# Mutating a minibinder against a streptococcal DUF4085 protein

The surface covered by this 92-residue minibinder consists mainly of two β-strands and their neighboring loops on a DUF4085 family protein from Streptococcus.

Target sequence: MKLDMETKNEEWVEIFKDMIPRDNYKIKVLLTNLADEQEIRLIGEKNRFKFSCFCYDEARFFSRELYLSAILDKEMFKKFEKDNFQNVIYEVKNSQLVRKLEYTSYYDPGTLHSQHYIIITQDSVVEILVSANSDLSISQY

Starting binder: DDDDDDDDDLLSDDELEELASELQEFLEEALESPDAGYVTLSRDPDGKITAYVDGKPIKTFFLNKNVAIEFDVEVDSNGRVFLKLTDDIRAR

Structure prediction before any mutation:
Amino acid sequence: MKLDMETKNEEWVEIFKDMIPRDNYKIKVLLTNLADEQEIRLIGEKNRFKFSCFCYDEARFFSRELYLSAILDKEMFKKFEKDNFQNVIYEVKNSQLVRKLEYTSYYDPGTLHSQHYIIITQDSVVEILVSANSDLSISQY
Amino acid sequence: DDDDDDDDDLLSDDELEELASELQEFLEEALESPDAGYVTLSRDPDGKITAYVDGKPIKTFFLNKNVAIEFDVEVDSNGRVFLKLTDDIRAR
Repeated sequence: MKLDMETKNEEWVEIFKDMIPRDNYKIKVLLTNLADEQEIRLIGEKNRFKFSCFCYDEARFFSRELYLSAILDKEMFKKFEKDNFQNVIYEVKNSQLVRKLEYTSYYDPGTLHSQHYIIITQDSVVEILVSANSDLSISQY
Repeated sequence: DDDDDDDDDLLSDDELEELASELQEFLEEALESPDAGYVTLSRDPDGKITAYVDGKPIKTFFLNKNVAIEFDVEVDSNGRVFLKLTDDIRAR
């Protein structure tokens, strides 16, 4: 039986808006130990960007097709369908994934403050939960 | 001499290459199902990483301070996602 934690109050917000040009990005990931930056690299035909953080709780990797057809809420999909998710990265407010992690990991309700991001490219989707003591940053390389 | 501490949680370069190969082979075998799958990497507070395919844990490993794992996120012709490790398995 599912808990009431599956609410319809999730909200996607565009972040780094207008900072990532249109391109056919592929995703490359660099995982390190806790003391070093983790990187998610967007490698396009003309553009190269990376997202960096020091600590994450979870990362999930999907094909774009699976994500859009089976994972994404249909109402959320329609809100961004008009430009085909042109803003590559979104933050999820009131994240159900964060609440599920909180529940399964013995955190008191409402105490896990991980930041939930979704990166959508032509081929794949990456979801990442960045730990509250870490910030996600962007740079061109 | 390099520091050869007896930390059994740390992986050598050879062990990392073997882990990368085993993980890639396992992901390929687990995703032969006709349903598209997904991969999860979960990190606990101690820094241990558990890899999941379709919610099922397949491997747990720890990265020491002199090792990084680099992989491409690829999608095959059946719509399955793969984490394809690259040659850049080395210290930062």

The binder's first strand pairs with the target's D57–F61 stretch, and its fourth strand with the target's I27–L31. Each round mutates the parent, meaning the best binder so far. All structures and binding effects here are computed, not measured, and may be mistaken.

## The paired strands and their neighbors

Q: Round 1 makes L41P and F71Y. In the first strand, L41 forms a backbone hydrogen bond with target A59 and rests on target F61. In the fourth, F71 pairs with target V29 and lies against V29, L31 and F61. What happens?

A: The variant is predicted to bind more weakly and is dropped. P41 holds no steady contact, Y71 keeps only target V29, and binder V39 loses target F61. Proline lacks the backbone NH used in strand pairing, and tyrosine's hydroxyl may suit this greasy patch poorly. Either could be responsible.

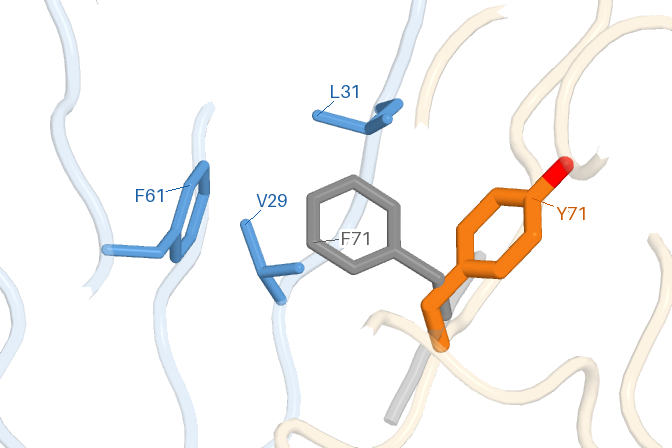
F71Y near target V29, L31 and F61, with the old side chain gray, the new one orange and target residues blue. Dashes in these pictures mark polar contacts in a single prediction; a bond that most other predictions lack is treated as absent in the text.

Q: Round 2 combines L41F, at the same position over target A59 and F61, with R90L, at a loop residue with no steady target contact. How does the pair fare?

A: Tighter binding is predicted, and this becomes the parent. F41 keeps leucine's contacts, L90 stays clear of the target, and binder Y38 gains target L66. An aromatic ring may fill the space beside target F61 better, though R90L could also contribute.

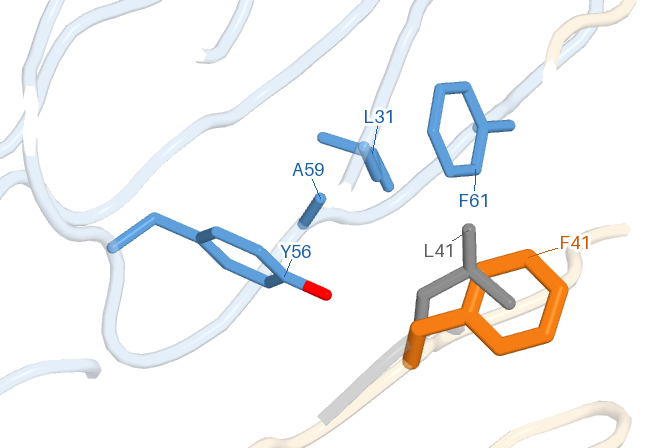
L41F beside target L31, Y56, A59 and F61.

Q: Round 3 tries I69L and V81A. I69 pairs through its backbone with target L31, while V81, in the fifth strand, touches target F61 and F62. What follows?

A: The pair is predicted to destabilize the complex greatly, so the parent stays. L69 keeps the backbone bond, but A81 trades target F61 for S63. Alanine may leave a hydrophobic gap, and leucine favors strands less than isoleucine does.

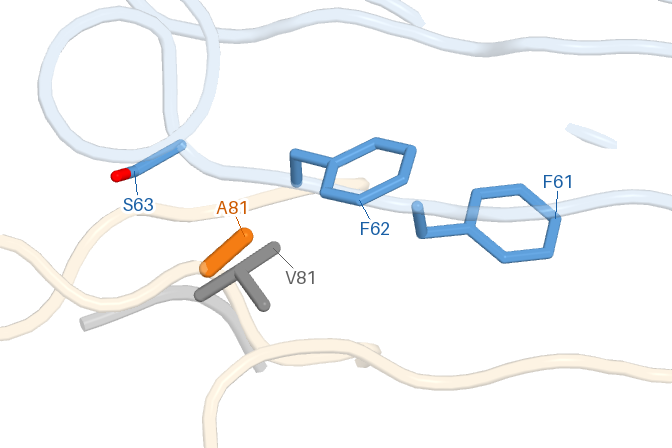
V81A with target F61, F62 and S63.

Q: In round 4, P45L alters a loop residue that grazes target L34, and L83R alters a fifth-strand residue resting on target F61. What is the effect?

A: Binding is predicted to be far weaker, and both are discarded. The variant has no reliable pose, so its contacts are unknown. Burying arginine's charge against a phenylalanine is a plausible cause, although P45L is not excluded.

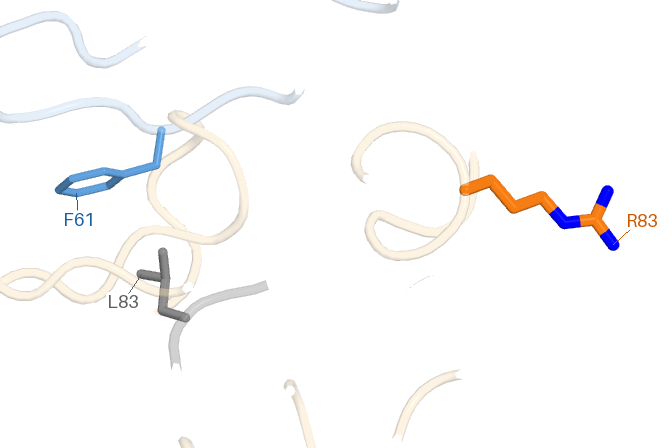
L83R near target F61, with the variant laid onto the parent's pose.

## Around the target's N33 loop

Q: Round 5 introduces G47F and G79N. Second-strand G47 only brushes target N33 and L34, and fifth-strand G79 makes a backbone hydrogen bond to target S63. What do side chains do here?

A: Predicted binding is essentially unchanged, and the parent is retained. F47 lies against target T32 and N33, while N79 keeps S63 and adds a hydrogen bond to target E65. Binder T40 and E70 lose some packing, so gains and losses may cancel.

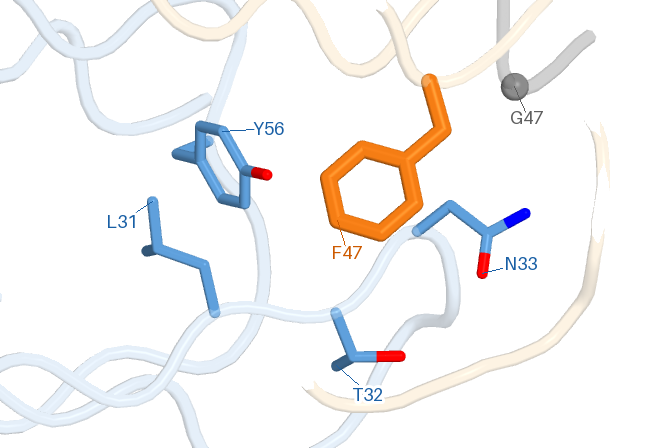
G47F near target L31, T32, N33 and Y56, with the old binder laid onto the new pose.

Q: Round 6 makes I49H alone, at a second-strand residue that leans on target N33. How does histidine compare?

A: It is predicted to destabilize the complex and is not kept. H49 hydrogen-bonds to target Y56 but gives up N33, and binder Y38 loses target L66. The new bond apparently does not repay the lost packing.

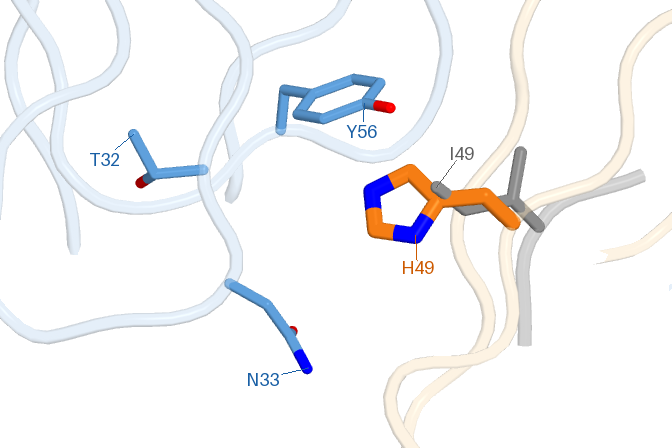
I49H among target T32, N33 and Y56.

## The first strand and surrounding positions

Q: V39, in the first strand, pairs with the backbone of target F61. What does V39I do in round 7?

A: The computed binding stays about level, so the parent stands. I39 keeps the pairing and also presses against F61. The extra carbon seems to fit without adding much here.

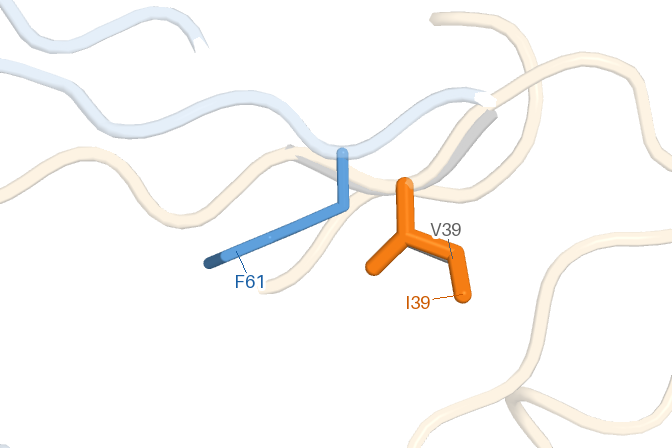
V39I next to target F61.

Q: Round 8 pairs S42K with F71V. First-strand S42 skims target D57, E58 and L101, while F71 covers target V29, L31 and F61. What results?

A: This variant is predicted to bind much more weakly and is set aside. K42 reaches target L101, but V71 retains only its backbone bond to V29. Removing the ring probably uncovers the hydrophobic patch, though lysine may share the blame.

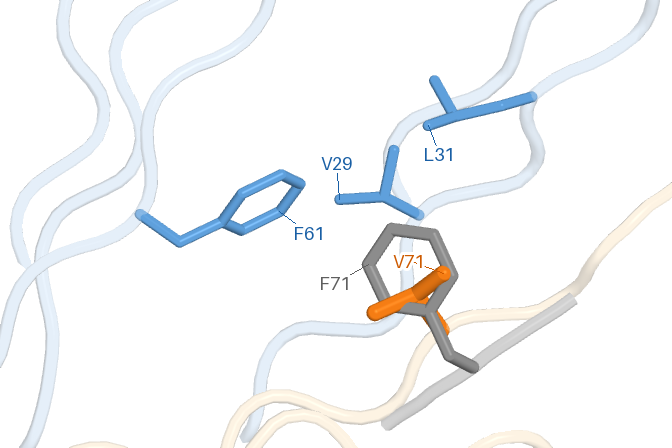
F71V facing target V29, L31 and F61.

Q: Round 9 makes Y38L and R92N. First-strand Y38 contacts target F62 and L66, and terminal R92 forms a salt bridge with target D36. How does the complex respond?

A: Strong destabilization is predicted, and neither mutation is kept. L38 touches target R60 and F62 but not L66, and N92 has no lasting contact. The lost ring, the lost charge pair or both could explain it.

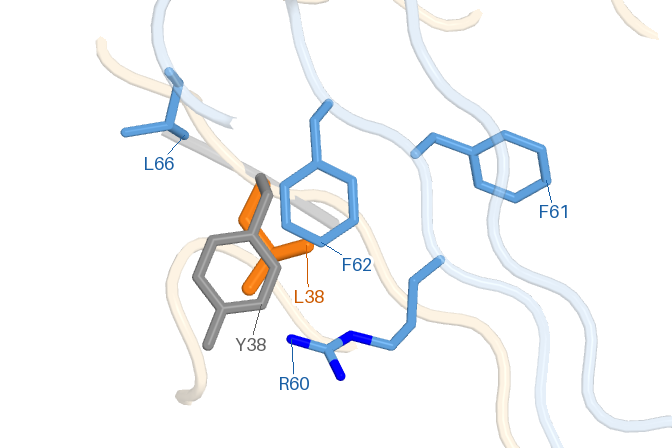
Y38L with target R60, F61, F62 and L66.

Q: Round 10 tests A36K, in a binder loop position without steady target contact. What is the outcome?

A: The mutant is predicted to bind more tightly and becomes the parent. K36 makes no steady contact in this model either, so the contacts do not explain the gain. A positive charge might help offset the binder's many acidic residues.

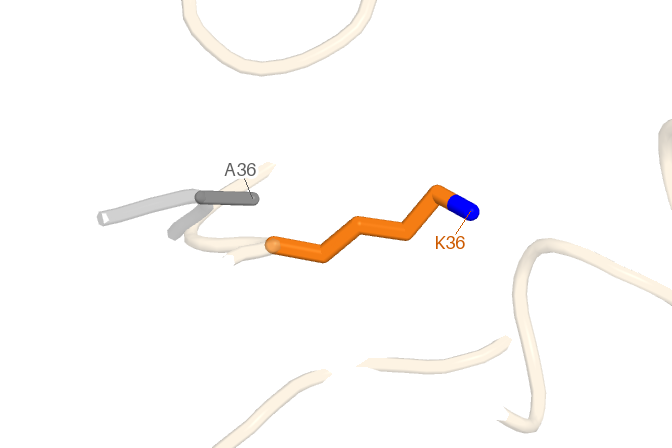
A36K, with no target residue close enough to be drawn.

Q: Round 11 revisits V39I, at the backbone partner of target F61, together with D46V, at a loop residue just touching target L34. What happens?

A: Together they are predicted to stabilize the complex, and both enter the parent. I39 again adds packing on F61, while V46 still only grazes L34. V39I alone made little difference earlier, so removing aspartate's charge may matter, but the parent has also changed since then.

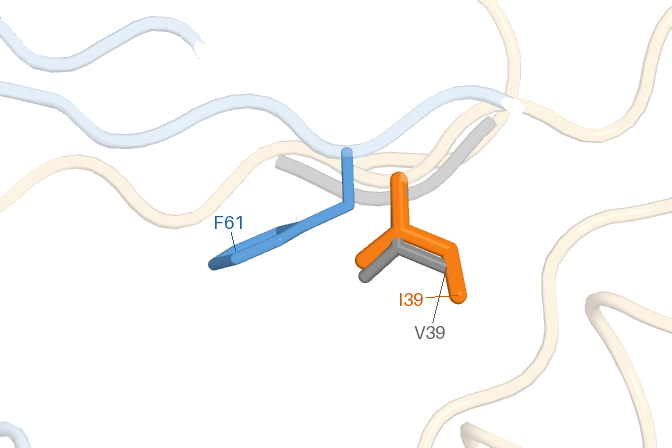
V39I against target F61.

Q: Round 12 combines S42I and G79N. S42 now hydrogen-bonds to target E58, and G79's backbone bonds to target S63. How do they fare?

A: Weaker binding is predicted, leaving the parent in place. I42 touches target E58 and L101 without the hydrogen bond, N79 again adds target E65, and binder R43 loses target N33. Since G79N was tolerated alongside G47F, S42I is the likelier cause, though it is not isolated.

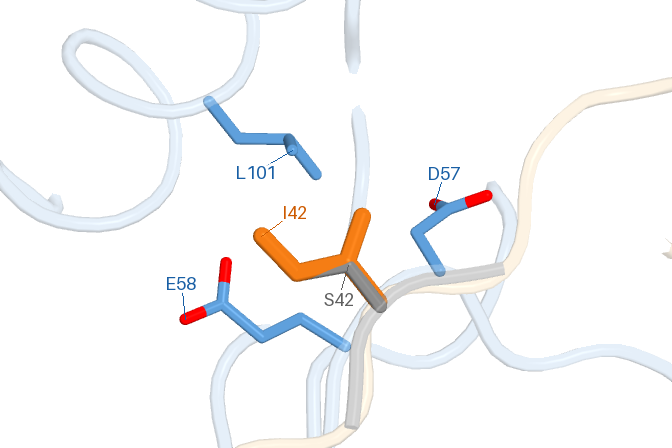
S42I near target D57, E58 and L101.

## Away from the contact surface

Q: Round 13 makes D5L, in the acidic N-terminal tail, and K59A, in the third strand. Neither original residue steadily touches the target. What is expected?

A: The variant is predicted to bind far more weakly and is dropped. Neither replacement contacts the target, yet binder K36 loses its parent contact with target A70, and binder R43 loses target N33. An indirect effect on fold or pose is possible, but the contacts give no clear reason.

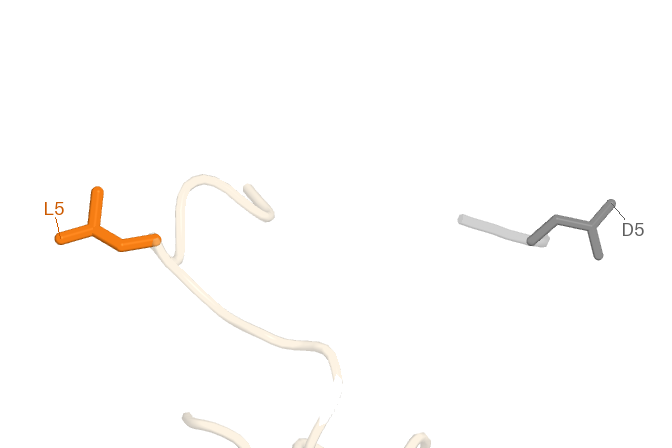
D5L, with the old binder laid onto the new pose and no target residue close enough to be drawn.

## Along the target's E58–F62 strand

Q: Round 14 tries T40Y and F41L in the first strand. T40 sits against target E58 and R60, while F41 pairs with target A59 and touches F61. What follows?

A: A large loss of predicted stability keeps the parent unchanged. Y40 retains only R60, L41 keeps phenylalanine's partners, and binder S42 loses its bond to target E58. Tyrosine may crowd its neighbors, and leucine may surrender whatever the ring contributed in round 2.

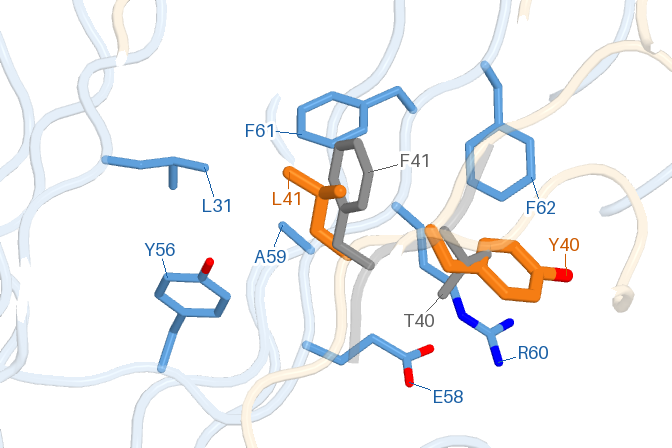
T40Y and F41L along target E58, A59, R60 and F61.

Q: Round 15 makes I39V and R80Q. I39 pairs with and leans on target F61, while fifth-strand R80 has no steady target partner. What is the effect?

A: The pair is predicted to bind more weakly and is not adopted. V39 keeps only the backbone bond, and Q80 stays out of contact. Isoleucine's packing may count in this parent, but round 7 cautions against assuming so, and R80Q also removes a charge.

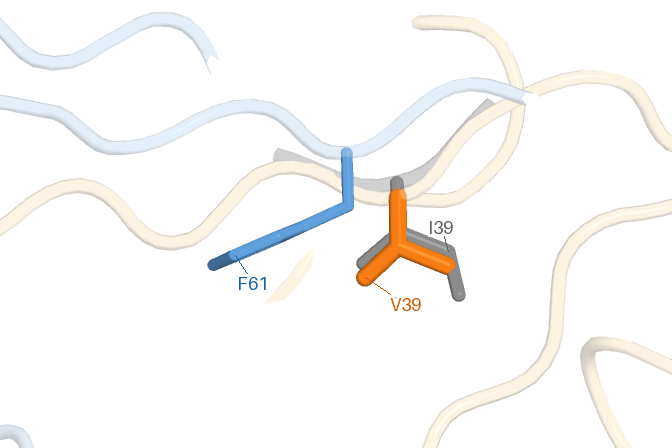
I39V beside target F61.

Q: Round 16 combines Y38P and R92E. Y38 now touches target F62 and I71, and R92 forms its salt bridge with target D36. How does the variant compare?

A: It is predicted to destabilize the complex, so the parent remains. P38 keeps only F62, and E92 loses D36, which it would tend to repel. As in round 9, ring and charge go together, so their effects cannot be separated.

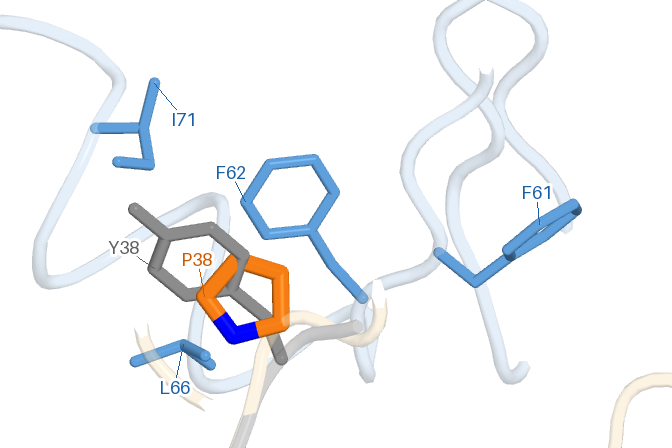
Y38P near target F61, F62, L66 and I71.

## The whole interface

The best design comes from round 11 and carries A36K, V39I, L41F, D46V and R90L. It is predicted to bind much more tightly than the starting binder, with a confidently modelled interface.

Final binder: DDDDDDDDDLLSDDELEELASELQEFLEEALESPDKGYITFSRDPVGKITAYVDGKPIKTFFLNKNVAIEFDVEVDSNGRVFLKLTDDILAR

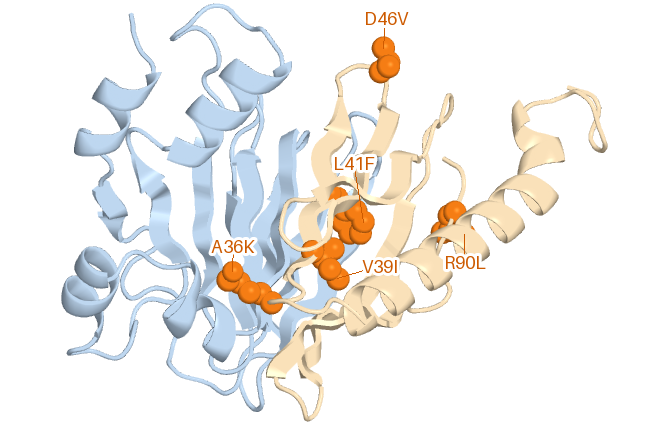
The final complex, with the target pale blue, the binder pale orange and side chains that differ from the start as orange spheres.

The predictions favor a binder that pairs with both target strands, through binder positions 39, 41 and 43 on one side and 69, 71 and 73 on the other. Target F61 is the hydrophobic center, surrounded by binder I39, F41, F71, V73, V81 and L83. Phenylalanine appears preferable at 41 and 71.

At the rim, the models favor binder Y38 over target F62, small polar T40 and S42 beside target E58, I49 against target N33, and R92 opposite target D36. Lysine at binder position 36 also helps, for uncertain reasons.

They argue against proline in the first strand, smaller or charged side chains around target F61, and assuming that distant residues are free to change. Most of these preferences rest on paired mutations, so each is tentative.